# Substitutions in a minibinder against a Flavobacteriales sulfurtransferase

The binder covers a mostly helical patch on a rhodanese-related sulfurtransferase from Flavobacteriales, where nonpolar side chains and glycines lie among charged and polar residues.

Target sequence: MKSLSELINDPATHLIDVREPYEVDEVSVDGAENIPMGDVADELEKFKSMEGNIVVFCRSGGRSASVMQFLQQNGVENVTNGGGYADVQAHQK

Starting minibinder, 85 residues: MREKVKKLLRKAFELAFGGSDEKSYQQILEDAGLFELASKYMPVDERFKKSLVNSFMLYHRAMKSEQQMQNAIEELADIILEAIQ

Co-folded model of the target and the binder:
Amino acid sequence: MKSLSELINDPATHLIDVREPYEVDEVSVDGAENIPMGDVADELEKFKSMEGNIVVFCRSGGRSASVMQFLQQNGVENVTNGGGYADVQAHQK
Amino acid sequence: MREKVKKLLRKAFELAFGGSDEKSYQQILEDAGLFELASKYMPVDERFKKSLVNSFMLYHRAMKSEQQMQNAIEELADIILEAIQ
Repeated sequence: MKSLSELINDPATHLIDVREPYEVDEVSVDGAENIPMGDVADELEKFKSMEGNIVVFCRSGGRSASVMQFLQQNGVENVTNGGGYADVQAHQK
Repeated sequence: MREKVKKLLRKAFELAFGGSDEKSYQQILEDAGLFELASKYMPVDERFKKSLVNSFMLYHRAMKSEQQMQNAIEELADIILEAIQ
């Protein structure tokens, strides 16, 4: 069983920033891919193809909670809500 | 402008919760006036429409409380206002 810190630092984990591009331009999280919340439904097959754990995060965890729920409802079970980008950064070593 | 956008978003959620299952999310956002408002400041292309529809859908499907509705309205307003600035 992996903690959030262990997930975030695992090189096999997919870190997904669901914020808008302008937010990521202001502050980016190392190693994260930006898939804005509004694109997630269209990228469902991409998420299903991800091997390993997925951590989704946003500014404060609200958007990413909705994304996690959507992904889980559609068969992507290996997803964890990482909360806000600052929380993710605080875990990164 | 922000209060106008939030009022239209509130109308959209009211339509989605109180309306017929026959309306798509795109029709709901159109009926609320959100695309018309945005079009005054930017081209409302298919990518913008799809992104807003998908985001609205995710909030609507996940919504269980008035606080979540208020939070969704604030976050969607941020997205729209950034697009039309």

All structures and effects described here are computed, with no experimental measurement. Each variant is built on the best design so far, the incumbent, and compared with it. Substitutions are always in the binder.

1. What does Arg47Leu + Ser51Thr + Arg61Met, all in helix 4, do? Predicted binding is greatly reduced. In the starting design, Arg47 forms a salt bridge with target Asp39, while Ser51 and Arg61 only graze the target. The variant cannot be placed reliably, and no single substitution can be blamed.

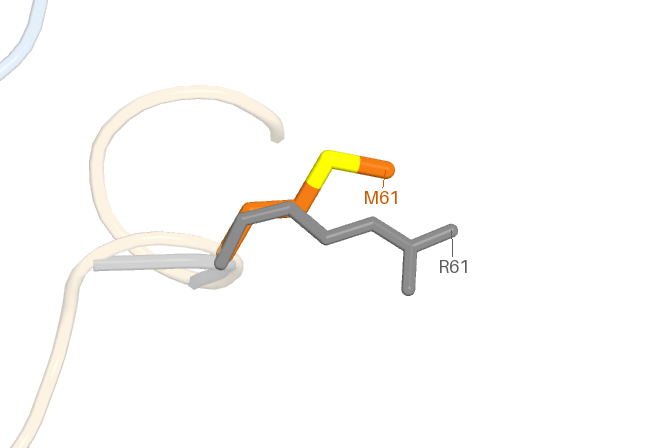
Arg61Met laid onto the earlier design's pose, with the old side chain gray and the new one orange; target residues, blue in close-ups, are too distant to appear here. In every panel, a dashed line is a polar contact in that particular model; only those that persist from model to model count as bonds in the text.

2. How does Glu75Leu, in helix 5, fare? It is expected to be a much weaker binder. Glu75 lightly brushes target Gly62 and Arg63, and with leucine no dependable binding arrangement emerges. An acid may suit the neighbourhood of that arginine, though such faint contacts hardly explain so large a loss.

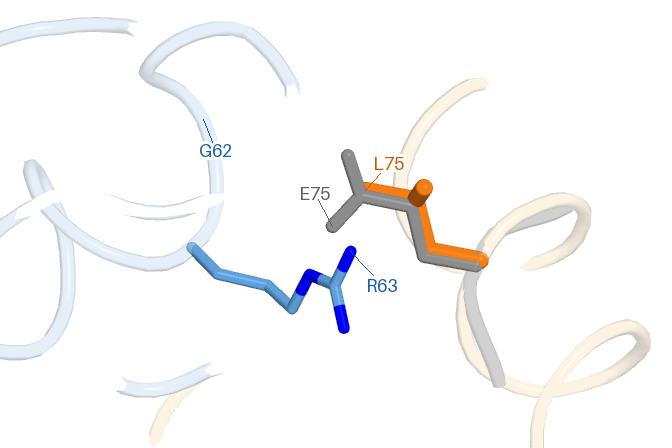
Glu75Leu laid onto the earlier design's pose, with target Gly62 and Arg63.

3. What follows from Glu82His, near the end of helix 5? Predicted binding is greatly improved, and this variant becomes the incumbent. Both side chains rest against target Tyr22. Histidine's largely neutral ring plausibly makes a better partner for an aromatic surface than glutamate's charged tip.

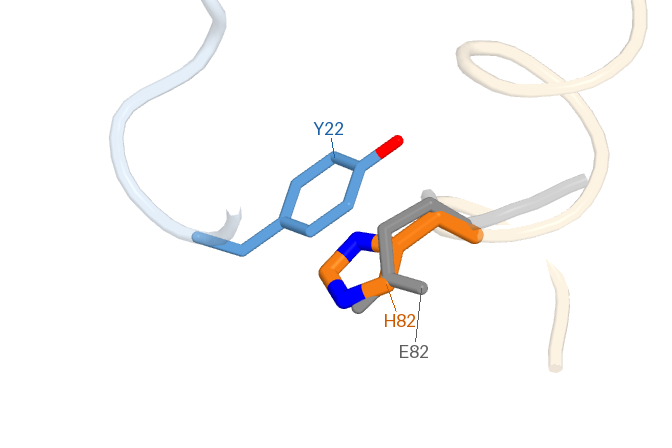
Glu82His beside target Tyr22.

4. Does Lys50Gln, in helix 4, change anything? It is predicted to be neutral and is not kept. Lys50 lies against target Asp42 and forms a salt bridge with it, whereas glutamine only skims target Gly38 and Asp42. A new hydrogen bond from binder Arg61 to target Gln73 may offset the loss.

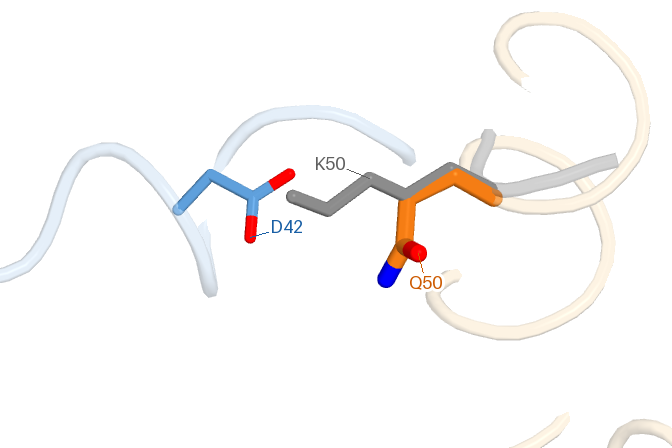
Lys50Gln with target Asp42.

5. What about Ala62Leu + Glu75Trp + His82Asp, spanning helices 4 and 5? The combination is predicted to weaken binding sharply. In the incumbent, Ala62 meets target Ser66, Glu75 forms a salt bridge with target Arg63, and His82 meets target Tyr22. The variant has no trustworthy pose, so added bulk, the lost charge pair and the lost ring all remain possible causes.

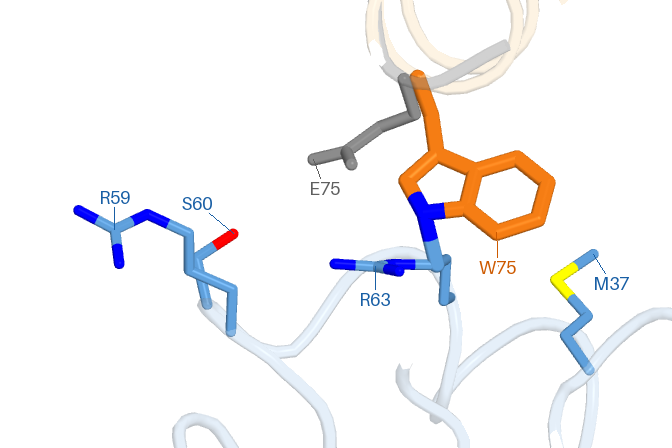
Glu75Trp with target Met37, Arg59, Ser60 and Arg63.

6. What is the effect of Gln70Lys, in helix 5? Predicted binding is essentially unchanged, and the incumbent stays. Neither side chain keeps a steady contact with the target, which probably leaves the added charge little to act on.

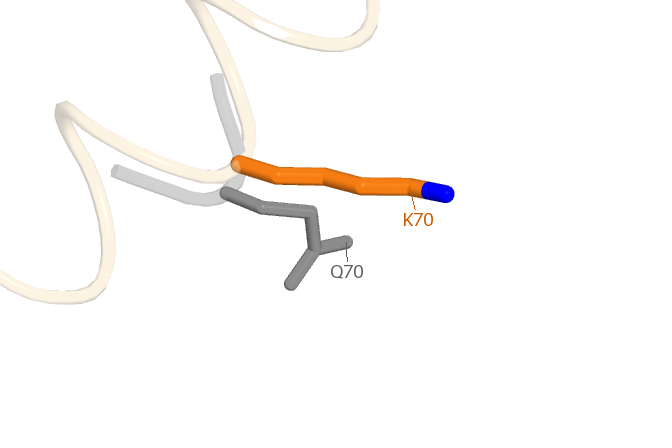
Gln70Lys, with no target residue near enough to be drawn.

7. How does Asn54Lys, in helix 4, compare? It is predicted to be strongly deleterious. Asn54 sits against target Gly38 and hydrogen bonds to its backbone and to target Asp42. Lysine could in principle pair with that acid, yet it yields no reliable complex, suggesting that the short amide's fit matters more than charge.

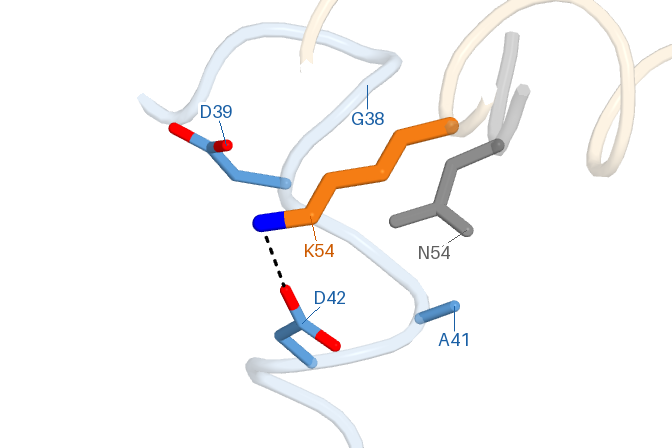
Asn54Lys with target Gly38, Asp39, Ala41 and Asp42.

8. What happens with Ala62Tyr, in helix 4? Predicted binding stays about level, so alanine remains. Alanine touches target Ser66, while tyrosine also reaches target Gln69, Phe70 and Gln73, hydrogen bonding to the last. However, binder Leu58 loses contact with target Val67, and the backbone hydrogen bond from binder Arg61 to target Gln69 disappears. The gains and losses may cancel.

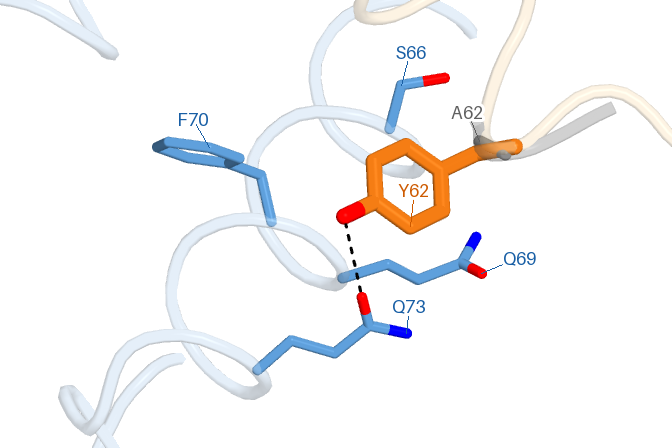
Ala62Tyr with target Ser66, Gln69, Phe70 and Gln73.

9. What does Asn54Met do? Predicted binding is greatly reduced. Methionine still lies against target Gly38 but lacks asparagine's hydrogen bonds to that backbone and to target Asp42. Binder Lys50 also loses its packing against Asp42. Filling the space is apparently no substitute for the polar bonds.

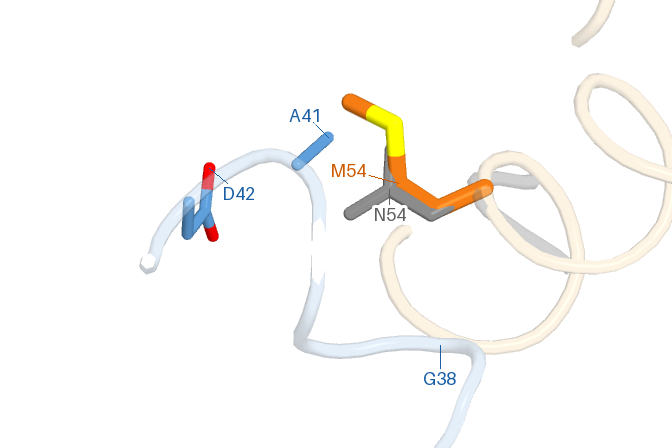
Asn54Met with target Gly38, Ala41 and Asp42.

10. How does Ser51Thr + Leu58Tyr + Ala62Ile, along helix 4, fare? This is expected to be a far weaker binder. In the incumbent, Leu58 nestles against target Met37, Val67 and Phe70, Ser51 grazes target Gly38, and Ala62 meets target Ser66. Every substitution adds bulk, so crowding is plausible, but there is no credible pose to confirm it.

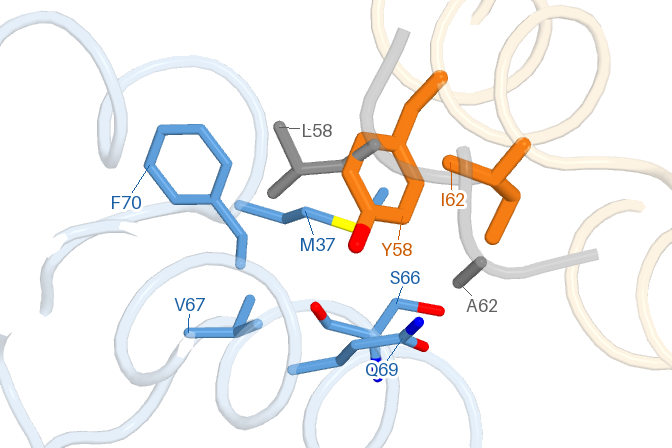
Leu58Tyr + Ala62Ile with target Met37, Ser66, Val67, Gln69 and Phe70.

11. What does Leu58Tyr do alone? It is predicted to weaken binding greatly. Tyrosine keeps leucine's partners, adds target Ala41 and Ser66, and hydrogen bonds to the target backbone at Met37, Val40 and Ala41. Meanwhile, binder Ser55 loses its hydrogen bond to the backbone of target Gly38. The larger, more polar side chain probably fits this nonpolar patch poorly, despite its extra contacts.

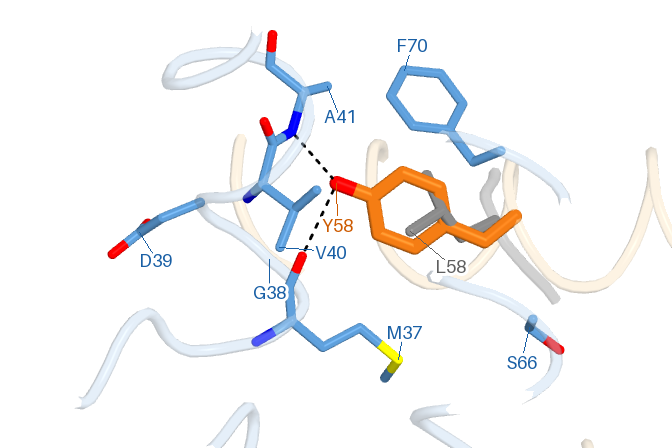
Leu58Tyr among target residues including Met37, Val40, Ala41 and Phe70.

12. What comes of Ser51Leu + Asn54Ser + Met57Tyr, in helix 4? The set is predicted to be highly deleterious. Ser51 only skims target Gly38, as Met57 does target Ala41 and Phe70, and the variant finds no convincing placement. Serine may be too short to reproduce the hydrogen bonds of Asn54, but its effect is not isolated.

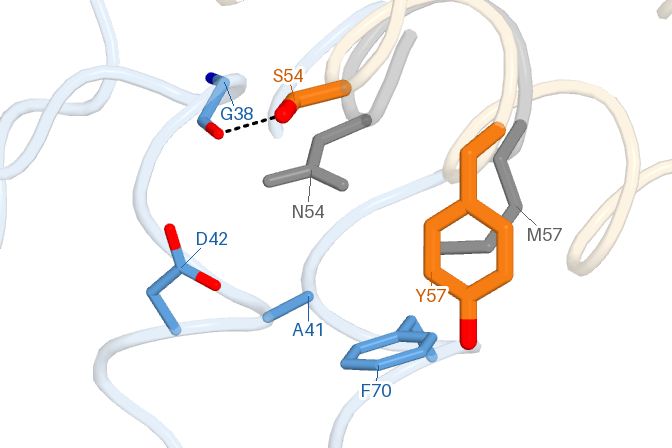
Asn54Ser + Met57Tyr with target Gly38, Ala41, Asp42 and Phe70.

13. What is the effect of Tyr59Phe, in helix 4? Predicted binding is improved, and Phe59 joins His82 in the incumbent. The ring keeps its contact with target Met37 and now meets target Arg63. Binder Ser55 also gains packing against Met37, and binder Glu75 against Arg63. Removing the hydroxyl may let the surfaces settle closer together.

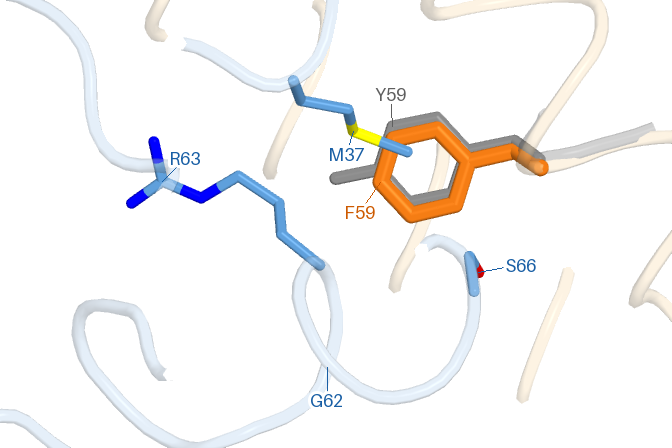
Tyr59Phe with target Met37, Gly62, Arg63 and Ser66.

14. Does Asp78Ala, in helix 5, make a difference? It is predicted to be neutral and is not carried forward. Aspartate and alanine both make only glancing contact with target Tyr22, so the acid appears to contribute little.

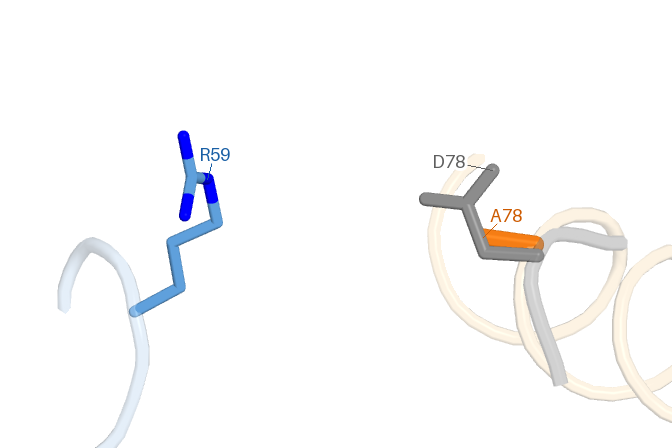
Asp78Ala with target Arg59.

15. How does Ile79Arg, in helix 5, compare? Predicted binding is about the same, and isoleucine stays. Both residues lie against target Glu20, and arginine adds a salt bridge to it. The cost of taking charged groups out of water and ordering a flexible side chain may absorb that gain.

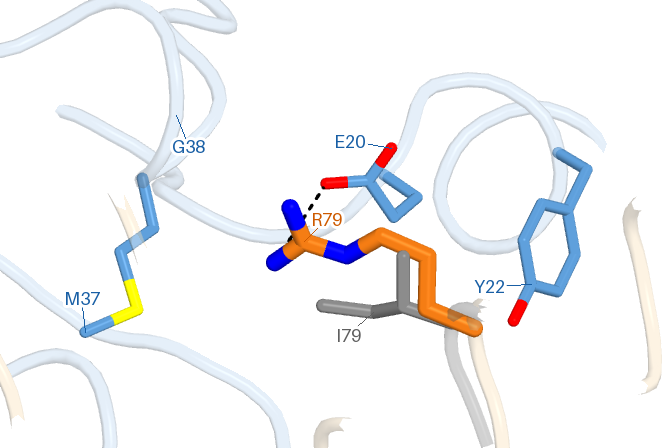
Ile79Arg with target Glu20, Tyr22, Met37 and Gly38.

16. What happens with Asn54Arg? It is expected to be a weaker binder. Arginine lies along target Gly38 and Ala41 and forms a salt bridge with target Asp42. The hydrogen bond to the Gly38 backbone is gone, however, and binder Lys50 no longer packs against Asp42. A charge pair seems unable to make up for asparagine's fit.

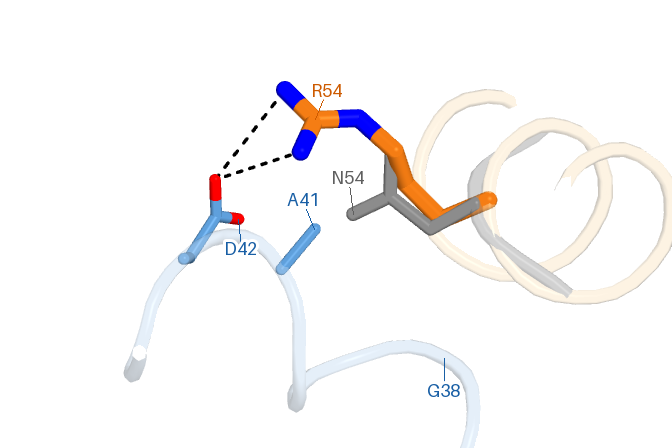
Asn54Arg with target Gly38, Ala41 and Asp42.

17. What follows from Ile79Tyr? Predicted binding is effectively unchanged, leaving the incumbent in place. Tyrosine rests against target Glu20 as isoleucine does. With branched, basic and aromatic side chains all faring alike, this position appears tolerant.

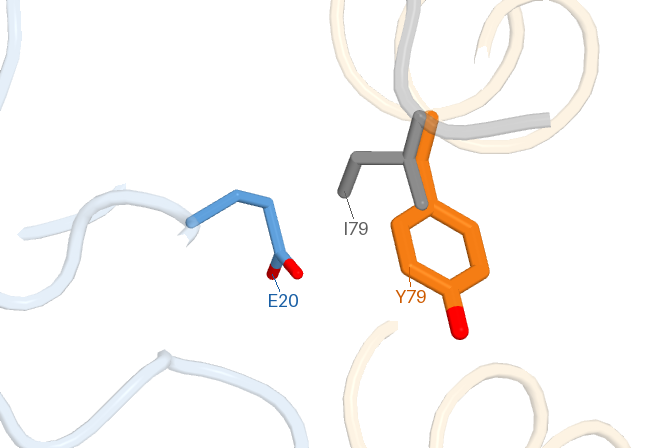
Ile79Tyr beside target Glu20.

18. What about Ser55Ile + Arg61Gln + Glu75Asp, across helices 4 and 5? The combination is predicted to strengthen binding and becomes the incumbent. Ile55 trades serine's hydrogen bond to the backbone of target Gly38 for packing there, and still touches target Met37. Gln61 preserves the backbone hydrogen bond to target Gln69. Asp75 stays against target Arg63 but lacks glutamate's salt bridges to target Arg59 and Arg63, and binder Lys50 loses packing against target Asp42. Better nonpolar coverage may outweigh these losses, though no substitution can be credited alone.

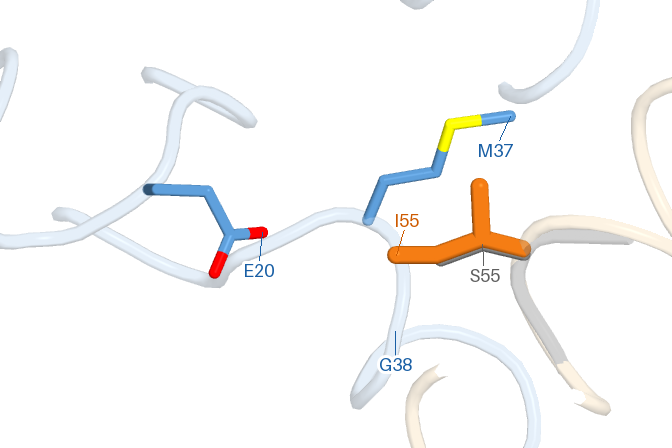
Ser55Ile with target Glu20, Met37 and Gly38.

19. How does Asn54Arg + Leu58Tyr + His82Tyr fare? Predicted binding is greatly reduced. The variant cannot be positioned with confidence. It replaces the Asn54 amide at target Gly38 and Asp42, the Leu58 side chain against target Met37, Val40, Val67 and Phe70, and the His82 ring at target Tyr22. The first two substitutions are each predicted to be deleterious alone, so little can be concluded about His82Tyr.

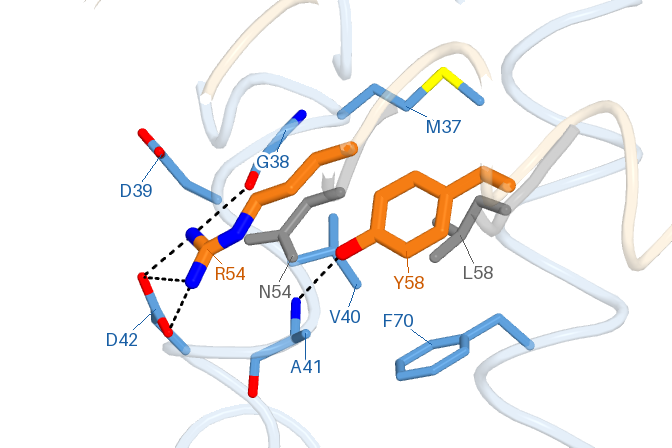
Asn54Arg + Leu58Tyr with target residues including Met37, Gly38, Asp42 and Phe70.

The best design overall is variant 18, which carries Ser55Ile + Tyr59Phe + Arg61Gln + Glu75Asp + Glu82His and is expected to be a much stronger binder than the starting design.

Its sequence: MREKVKKLLRKAFELAFGGSDEKSYQQILEDAGLFELASKYMPVDERFKKSLVNIFMLFHQAMKSEQQMQNAIEDLADIILHAIQ

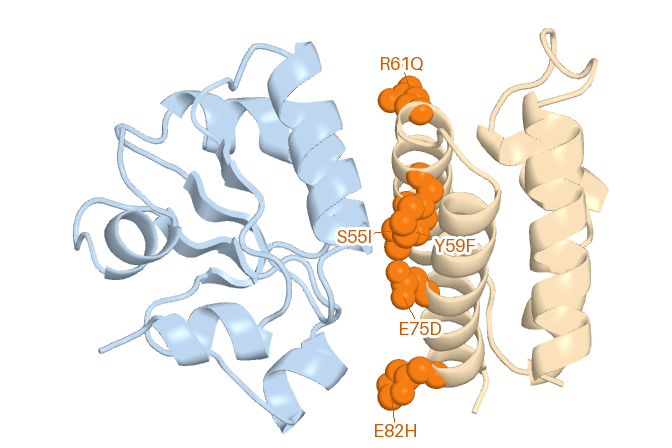
The whole final complex, with the target pale blue, the binder pale orange and the side chains that differ from the start as orange spheres.

For this target, the predictions favor a nonpolar face on binder helix 4 around target Met37. Leucine suits position 58, and phenylalanine position 59, better than tyrosine does. Isoleucine at 55 completes that face, although its support comes only from a combined variant. Next to it, the predictions favor Asn54, whose short amide bonds to the target's Gly38 backbone and Asp42.

On helix 5, they favor histidine over glutamate at 82, against target Tyr22, and probably an acidic residue at 75, near target Arg63, even without a salt bridge. Binder positions 50, 62, 70, 78 and 79 tolerate the single substitutions tried.

The changes to avoid are long side chains at 54, tyrosine at 58 and leucine at 75. An added salt bridge or hydrogen bond does not by itself improve predicted binding, particularly when neighbouring contacts are lost in exchange.